# Mutations in a minibinder against a bis(5'-nucleosyl)-tetraphosphatase

The target was bis(5'-nucleosyl)-tetraphosphatase [asymmetrical] from a Planctomycetota bacterium.

Target sequence: MSASLQFTPPPLPSLSESKISAAGLLLRRWHGGTDGHWRWLLVQNRKRGEWGFPKGHQDPGESLRETALRECAEETGIALLSIHEPPFELVYALPSGKAKQVAYFPARTSQERVVLSREHQAFAWLPRRDVRKRLIHDTLQKLFLAHVRSLE

Starting binder sequence: MKVRVTFEDADGKETETIAELKELPDGYFVIEVELNPDEGLTLSFAFPKKSVKDSIKRFKDVMEQALKDEGLDVKVTVEVIEE

Structure prediction before any mutation:
């Protein structure tokens, strides 16, 4: 059964009074000329081997959008982009009882070159169907599909 | 810190806006220019503190290219404003 979380889940009442906040980018780039297509940037975490979008934890004094921009630049070297609001959000409970929030902002870049930080071992610019197959978490797959639908 | 961004079209008409150069944690800065507020579209450039002067110079070239990709042929000038 697929996970029940959506890209904009309802508020989580009373799961935890402390929250872990993170943000990332649904970063896409047009590949090819007139007959091209969109590809999204995925990175592979070195420690766990999982693929996902560039993201990281919010630091004090940052908005979630600012977190997404900084983390993308740090992790991938891609620093110049257009960014859209509102983000797509996931909120879920961790085993510790803490709530975790991740906001994903749609973004577009013309920059193809990636320079990974040490915490990632691989990257890929993937077309829509391959992104879905590479993402192992159902809720993130559904969030990505919602993003793709908003582009239509 | 603030920068003045001036747009000059092919007819010589100028418009300007003020963008904030905001410092982020971990020694990064971000500069953002709203391209289309009605659509929530913002051009953002995040860069490490060590390269602020070079990044500001590069930002004008990148903004001109982004606008050209949208079909707008404008010259962009970026000036640092002391606060």
């Amino acid at each position: 059964m697929s996970a029940s979380l959506q890209f904009t889940p309802p508020p989580l009442p009373s799961l935890s009074e402390s929250k872990i906040s993170a943000a990332g980018l649904l970063l896409r780039r047009w590949h090819g000329g007139t007959d091209g297509h969109w590809r999204w940037l995925l990175v592979q975490n070195r420690k766990r081997g999982e693929w996902g979008f560039p993201k990281g934890h919010q630091d004090p004094g940052e908005s979630l959008r600012e977190t997404a921009l900084r983390e993308c630049a740090e992790e991938t070297g891609i620093a110049l982009l257009s960014i859209h609001e509102p983000p797509f959000e996931l909120v879920y409970a961790l085993p510790s009882g803490k709530a975790k929030q991740v906001a994903y902002f749609p973004a577009r870049t013309s920059q193809e070159r990636v320079v990974l930080s040490r915490e990632h071992q691989a990257f890929a610019w993937l077309p829509r169907r391959d992104v879905r197959k590479r993402l192992i978490h159902d809720t993130l797959q559904k969030l990505f599909l919602a993003h793709v639908r908003s582009l239509e | 810190m603030k920068v003045r961004v001036t747009f000059e079209d092919a007819d010589g008409k100028e418009t300007e806006t003020i963008a904030e150069l905001k410092e982020l944690p971990d020694g990064y800065f971000v500069i953002e220019v709203e391209l289309n507020p009605d659509e929530g579209l913002t051009l953002s450039f995040a860069f490490p503190k060590k390269s602020v002067k070079d990044s500001i110079k590069r930002f004008k070239d990148v903004m001109e290219q982004a606008l050209k990709d949208e079909g707008l042929d404008v010259k962009v000038t970026v000036e640092v404003i002391e606060e």

All structures and binding changes described here were computed predictions, not measurements.

1. With D26S and F45H present, the binder's predicted hold on the target stayed about the same. In a binder loop, Asp26 had formed a salt bridge with target Arg70 while lying near the like charges of Asp59 and Glu74. Ser26 gave up both attraction and repulsion but still touched Arg70. On binder strand 4, His45 kept the contacts of Phe45 with target Ala79 and Leu80, adding a hydrogen bond to the Ala79 backbone. Neither mutation was kept.

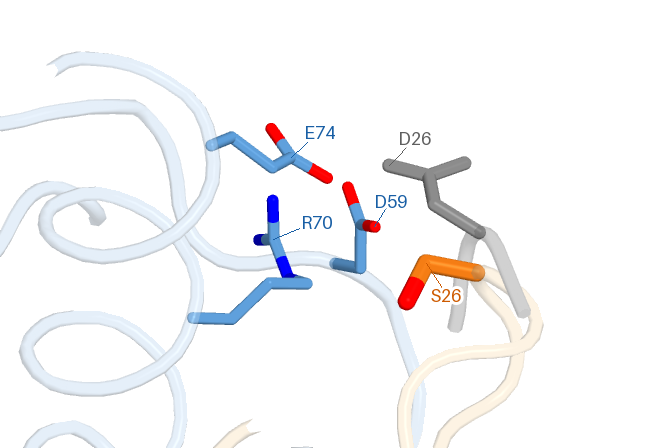
D26S with target Asp59, Arg70 and Glu74, showing the old side chain in gray, the new one in orange and target residues in blue. Here and below, any dashes link polar atoms that lie close in one sampled model; some don't hold up in repeat predictions, and the text doesn't count them.

2. T42W and A66S together improved predicted binding. On strand 4, Trp42 preserved the backbone hydrogen bond of Thr42 to target Ile83, and its broad ring also lay against Arg65 and Glu85, plausibly burying more surface. Position 66, in the binder's helix, made no steady contact before or after. Elsewhere, binder Lys22 gained a hydrogen bond to the backbone of target Gly61. This variant became the best design so far.

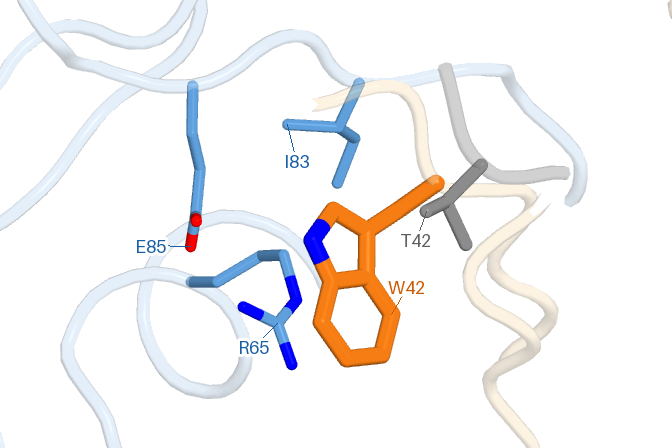
T42W with target Arg65, Ile83 and Glu85.

3. V3A, L43M and S44A rendered the binder stickier toward the target in the prediction. Ala44, like Ser44, touched target Leu69 and paired with the Leu81 backbone, and a methyl group may have suited these nonpolar neighbours better than a hydroxyl. Met43 only grazed target Leu80 and Ser82, where Leu43 had rested, and position 3 remained outside the interface. In the binder's helix, Met63 reached target Leu80 and Ser66 hydrogen-bonded to Ser110, although Trp42 lost its contact with target Glu85. All three mutations were carried forward, their separate contributions unresolved.

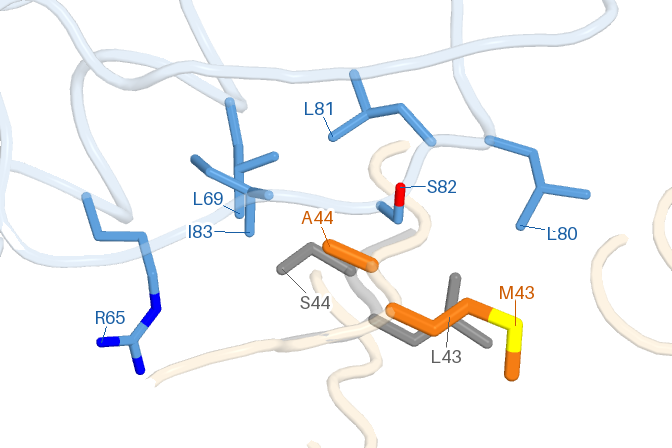
S44A and L43M with target Arg65, Leu69 and Leu80 to Ile83.

4. Under K22D and L41A, predicted affinity fell sharply, and the binder could not be placed with confidence. Lys22, on strand 2, had formed a salt bridge with target Glu66 and bonded to the Gly61 backbone, so aspartate would set acid against acid. Ala41 also shortened a strand 4 side chain that had rested on target His84. Both were discarded.

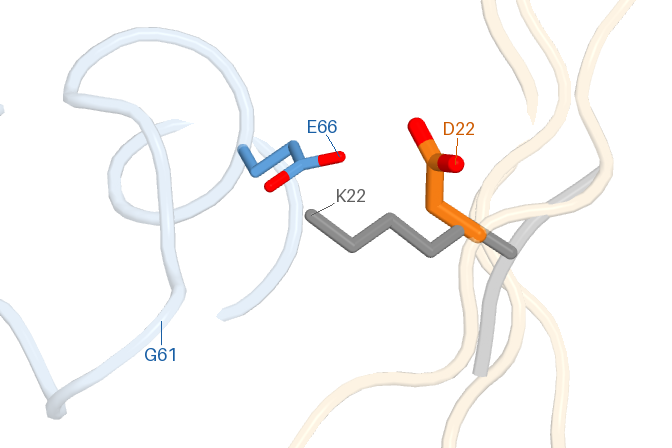
K22D with target Gly61 and Glu66.

5. L41P and A44S appeared to leave predicted affinity far lower, with no reliable docking. Proline lacks an amide hydrogen and fits poorly in a strand, so it may have distorted strand 4 opposite target His84. Ser44 merely restored the starting residue beside target Leu69, making proline the likelier cause.

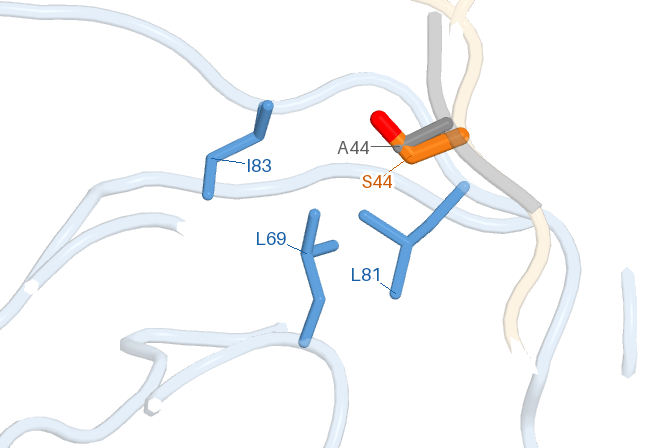
A44S with target Leu69, Leu81 and Ile83.

6. With A44Q and F45L present, the predicted hold loosened greatly and the binding mode became uncertain. Ala44 had sat against target Leu69 where the two backbones paired, a position that may have had little room for a long, polar glutamine. Leu45 also removed the aromatic ring that had covered target Ala79 and Leu80.

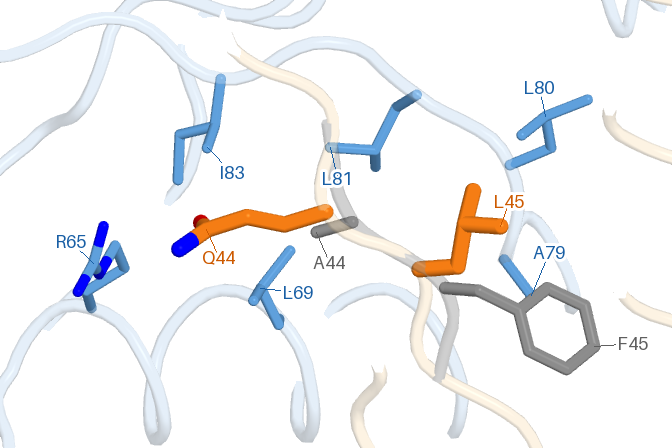
A44Q and F45L with target Leu69, Ala79, Leu80 and Leu81.

7. M43I and A46L severely impaired predicted binding. On strand 4, Ile43 leaned on target Ser82, while Leu46 kept the Leu69 contact and Ala79 backbone bond of Ala46 and added packing against Ala79. However, binder Phe45 lost target Ala79, Met63 lost Leu80, and Glu39 lost its hydrogen bond with His84. Extra bulk or branching may have shifted the strand out of its best fit.

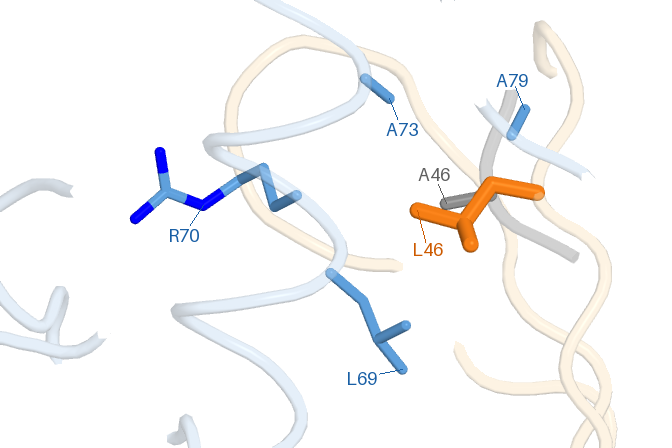
A46L with target Leu69, Arg70, Ala73 and Ala79.

8. L41P, W42D and F45L made the binder far less sticky in the prediction, and no dependable complex emerged. Strand 4 received a proline opposite target His84, lost the tryptophan that lay along Arg65 and Ile83, and lost the ring over Leu80. Aspartate could in principle pair with target Arg65, but it favors strands poorly and covers little surface.

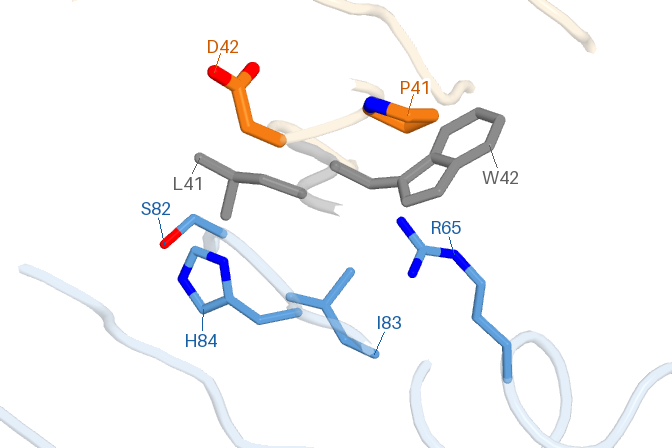
W42D and L41P with target Arg65, Ser82, Ile83 and His84.

9. Under F45L and V62H, predicted affinity dropped steeply. Leu45 still touched target Ala79 and Leu80, and His62, in the binder's helix, kept the Leu80 contact of Val62 while reaching Leu81. Yet binder Met63 lost target Leu80, Ala46 lost Leu69, and Tyr28 lost Arg70. A larger, polar histidine may have disturbed the nonpolar cluster around target Leu80, although the missing phenyl ring could equally have mattered.

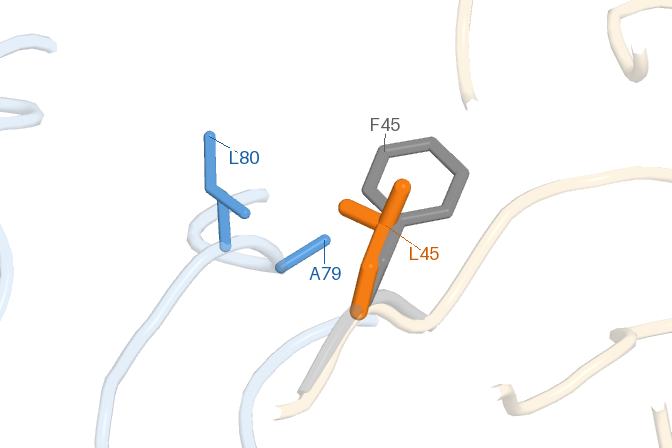
F45L with target Ala79 and Leu80.

10. F59I, V62L and M63I, all in the binder's helix, seemed to leave predicted affinity much lower, without a trustworthy placement. Val62 and Met63 had both met target Leu80, whereas Phe59 had made no steady contact. Every replacement was hydrophobic, suggesting that shape mattered here, either against the target or within the binder's core.

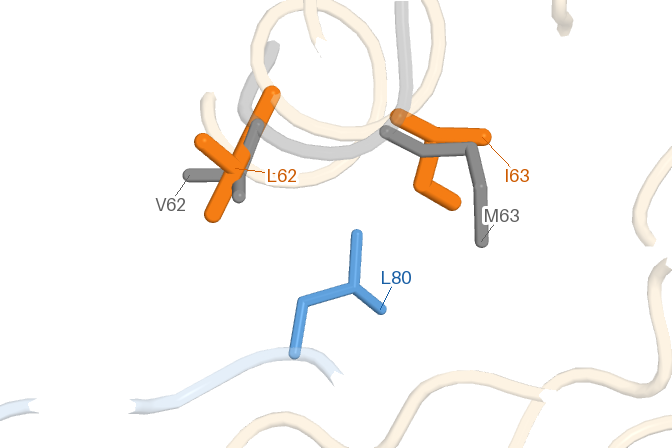
V62L and M63I with target Leu80, the variant laid onto the earlier design's pose.

11. With E39I and L41I present, the predicted hold loosened. Glu39, in the loop before strand 4, had made a backbone hydrogen bond with target His84, whereas Ile39 only brushed Glu85. Ile41 touched target His84 as leucine had. Binder Phe59 replaced Met63 against target Leu80, and Met43 settled onto Leu81 and Ser82, but these gains apparently did not offset the losses.

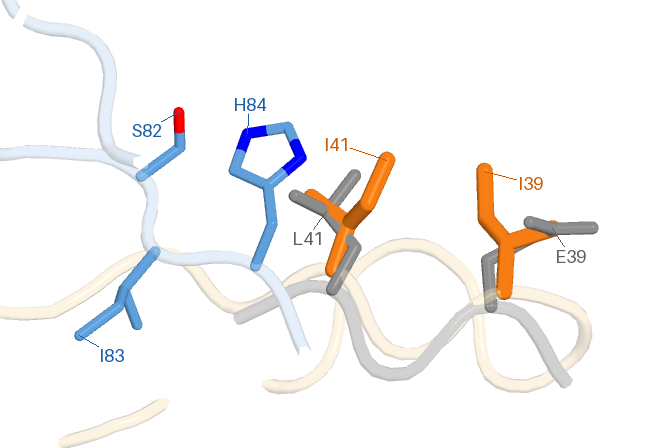
L41I and E39I with target Ser82, Ile83 and His84.

12. G40W and E70S greatly weakened predicted binding and left the binder's position unresolved. Gly40, at the start of strand 4, had paired with the backbone of target Glu85, and tryptophan may have crowded this approach or disfavored a conformation open to glycine. Glu70, in the binder's helix, had only skimmed target Ser110.

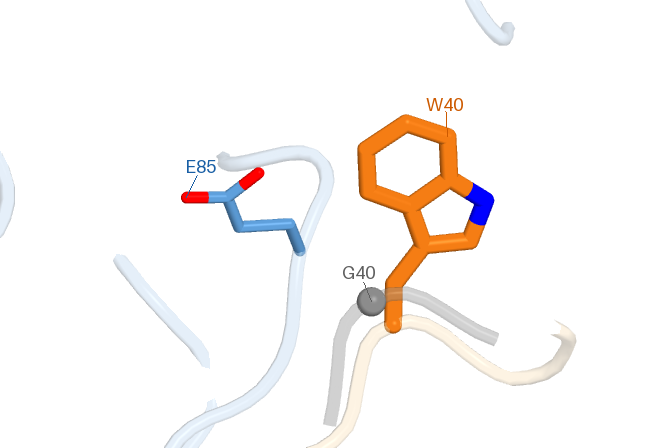
G40W with target Glu85.

13. M43Y and E70R rendered the modelled binder much less sticky, with no convincing arrangement on the target. Met43 had lain lightly along target Leu80 to Ser82, where a rigid tyrosine may have been harder to accommodate. Arg70 reversed a binder charge near target Ser110. The faint original contacts did little to explain so large a loss.

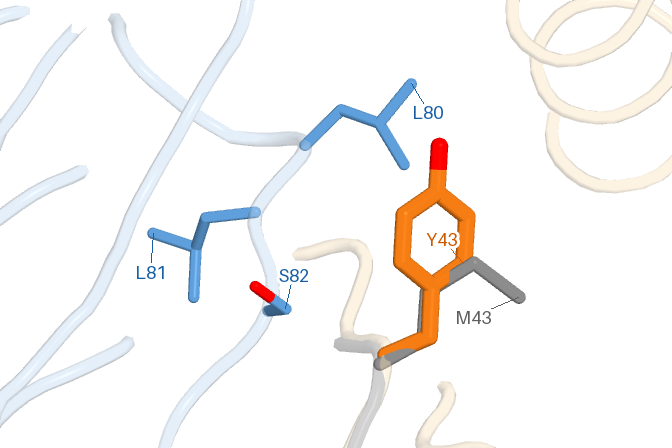
M43Y with target Leu80, Leu81 and Ser82.

14. Under K22S and E39R, predicted affinity went far down and docking was again unreliable. Serine could not reproduce the salt bridge from binder Lys22 to target Glu66, and was probably too short to reach Gly61. Arg39 reversed the charge of the loop residue that had bonded to target His84. Like K22D, this pointed to the lysine's importance without isolating it.

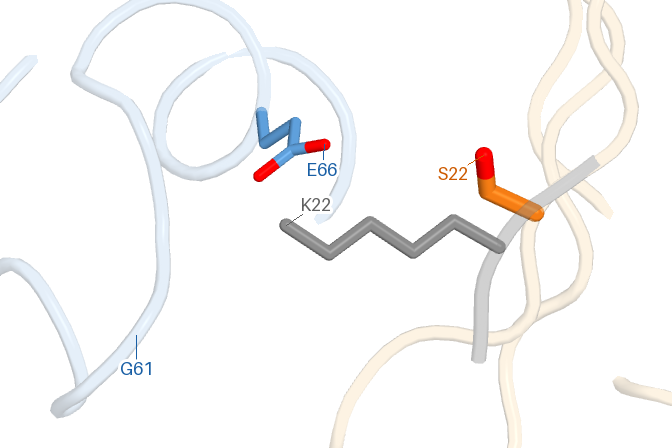
K22S with target Gly61 and Glu66.

15. W42E and A44S appeared to leave predicted affinity far lower, and no well-defined complex formed in the model. They removed the binder's ring from target Arg65 and Ile83 and returned a hydroxyl to Leu69. As with W42D, an acid near Arg65 brought no evident benefit, suggesting that this site favored surface coverage over charge pairing.

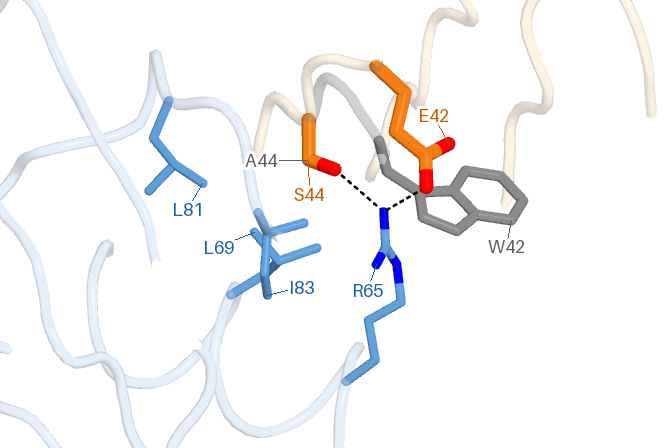
A44S and W42E with target Arg65, Leu69, Leu81 and Ile83.

16. With G40P and A46S present, the predicted hold weakened drastically and the orientation was uncertain. Both positions had made backbone bonds at opposite ends of the strand pairing, Gly40 with target Glu85 and Ala46 with Ala79. Proline would restrict the backbone and remove its amide hydrogen, while serine would bring a polar group to target Leu69.

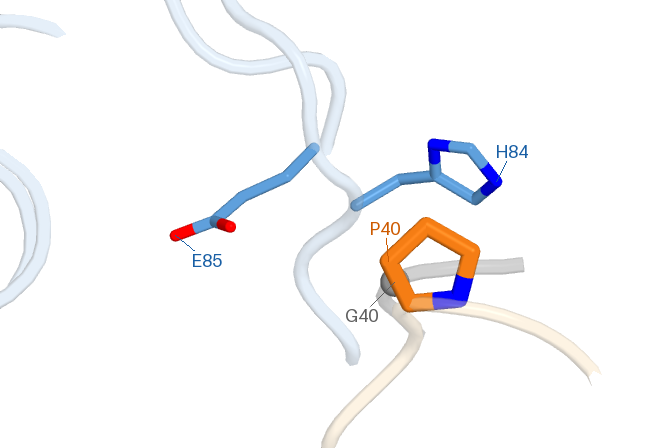
G40P with target His84 and Glu85.

17. E39N and F45I strongly impaired predicted binding. Asn39 lost the hydrogen bond to target His84, and Ile45 retained target Leu80 but not Ala79. Binder Arg58 reached target Leu80, but Met63 left it and Ser66 lost its bond to Ser110. An aliphatic residue at position 45 may have supported the neighbouring helix less well than a flat ring.

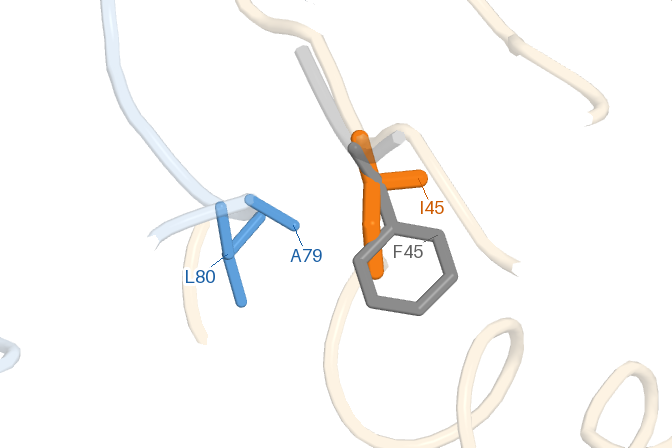
F45I with target Ala79 and Leu80.

18. P25V and D26S made the binder far stickier in the prediction. Pro25 had rested on target Asp59 and Glu62, whereas Val25 only grazed Pro60, and binder Leu24 now reached Glu62. Ser26 gave up the salt bridge to target Arg70 but escaped repulsion from Asp59 and Glu74. Removing proline and charge may have let the loop settle more comfortably. Since D26S had brought no net gain alongside F45H, the benefit may have depended on Val25 or the intervening mutations. Both were kept.

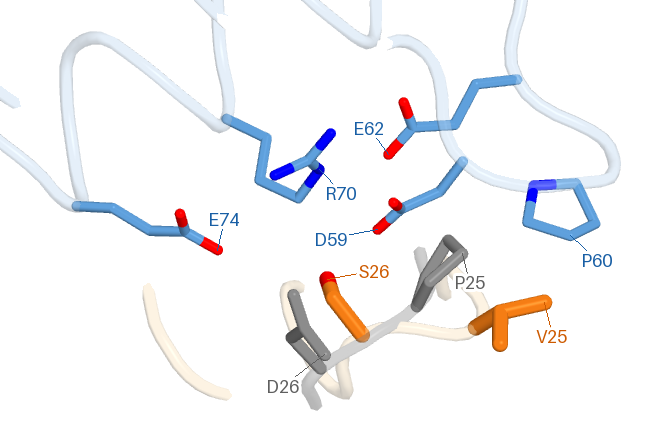
D26S and P25V with target Asp59, Pro60, Glu62, Arg70 and Glu74.

Variant 18 was the best design overall, carrying V3A, P25V, D26S, T42W, L43M, S44A and A66S. Its interface was modelled with confidence, and its predicted binding was far better than that of the starting design.

Final binder sequence: MKARVTFEDADGKETETIAELKELVSGYFVIEVELNPDEGLWMAFAFPKKSVKDSIKRFKDVMEQSLKDEGLDVKVTVEVIEE

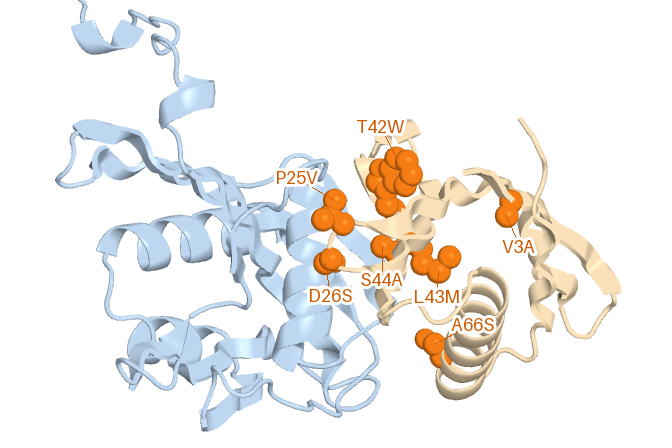
The final complex, with the target in pale blue, the binder in pale orange and side chains that differ from the start as orange spheres.

Because mutations were always tested in groups, preferences at single positions remained inferences. The predictions favored a binder strand pairing with target Ala79 to Glu85 through the backbones of positions 40, 42, 44 and 46. Along it, they favored glycine at 40, leucine at 41 against target His84, tryptophan at 42 over Arg65, a flexible nonpolar residue at 43, and small alanines at 44 and 46 against Leu69. Target Leu80 was best enclosed by a ring at binder position 45 together with Val62 and Met63, with Ser66 bonding to Ser110 nearby.

Along the target's helix, the favored design placed Lys22 at target Glu66, Glu32 at Arg65, and Leu24 and Tyr28 against Arg70, with an uncharged, proline-free pair at binder positions 25 and 26. It also retained Glu39 before the strand. The predictions argued against proline in the pairing strand, bulk at 40, 44 or 46, acids at 42, aliphatic replacements at 45, loss of the lysine at 22, and reshaping the cluster around target Leu80.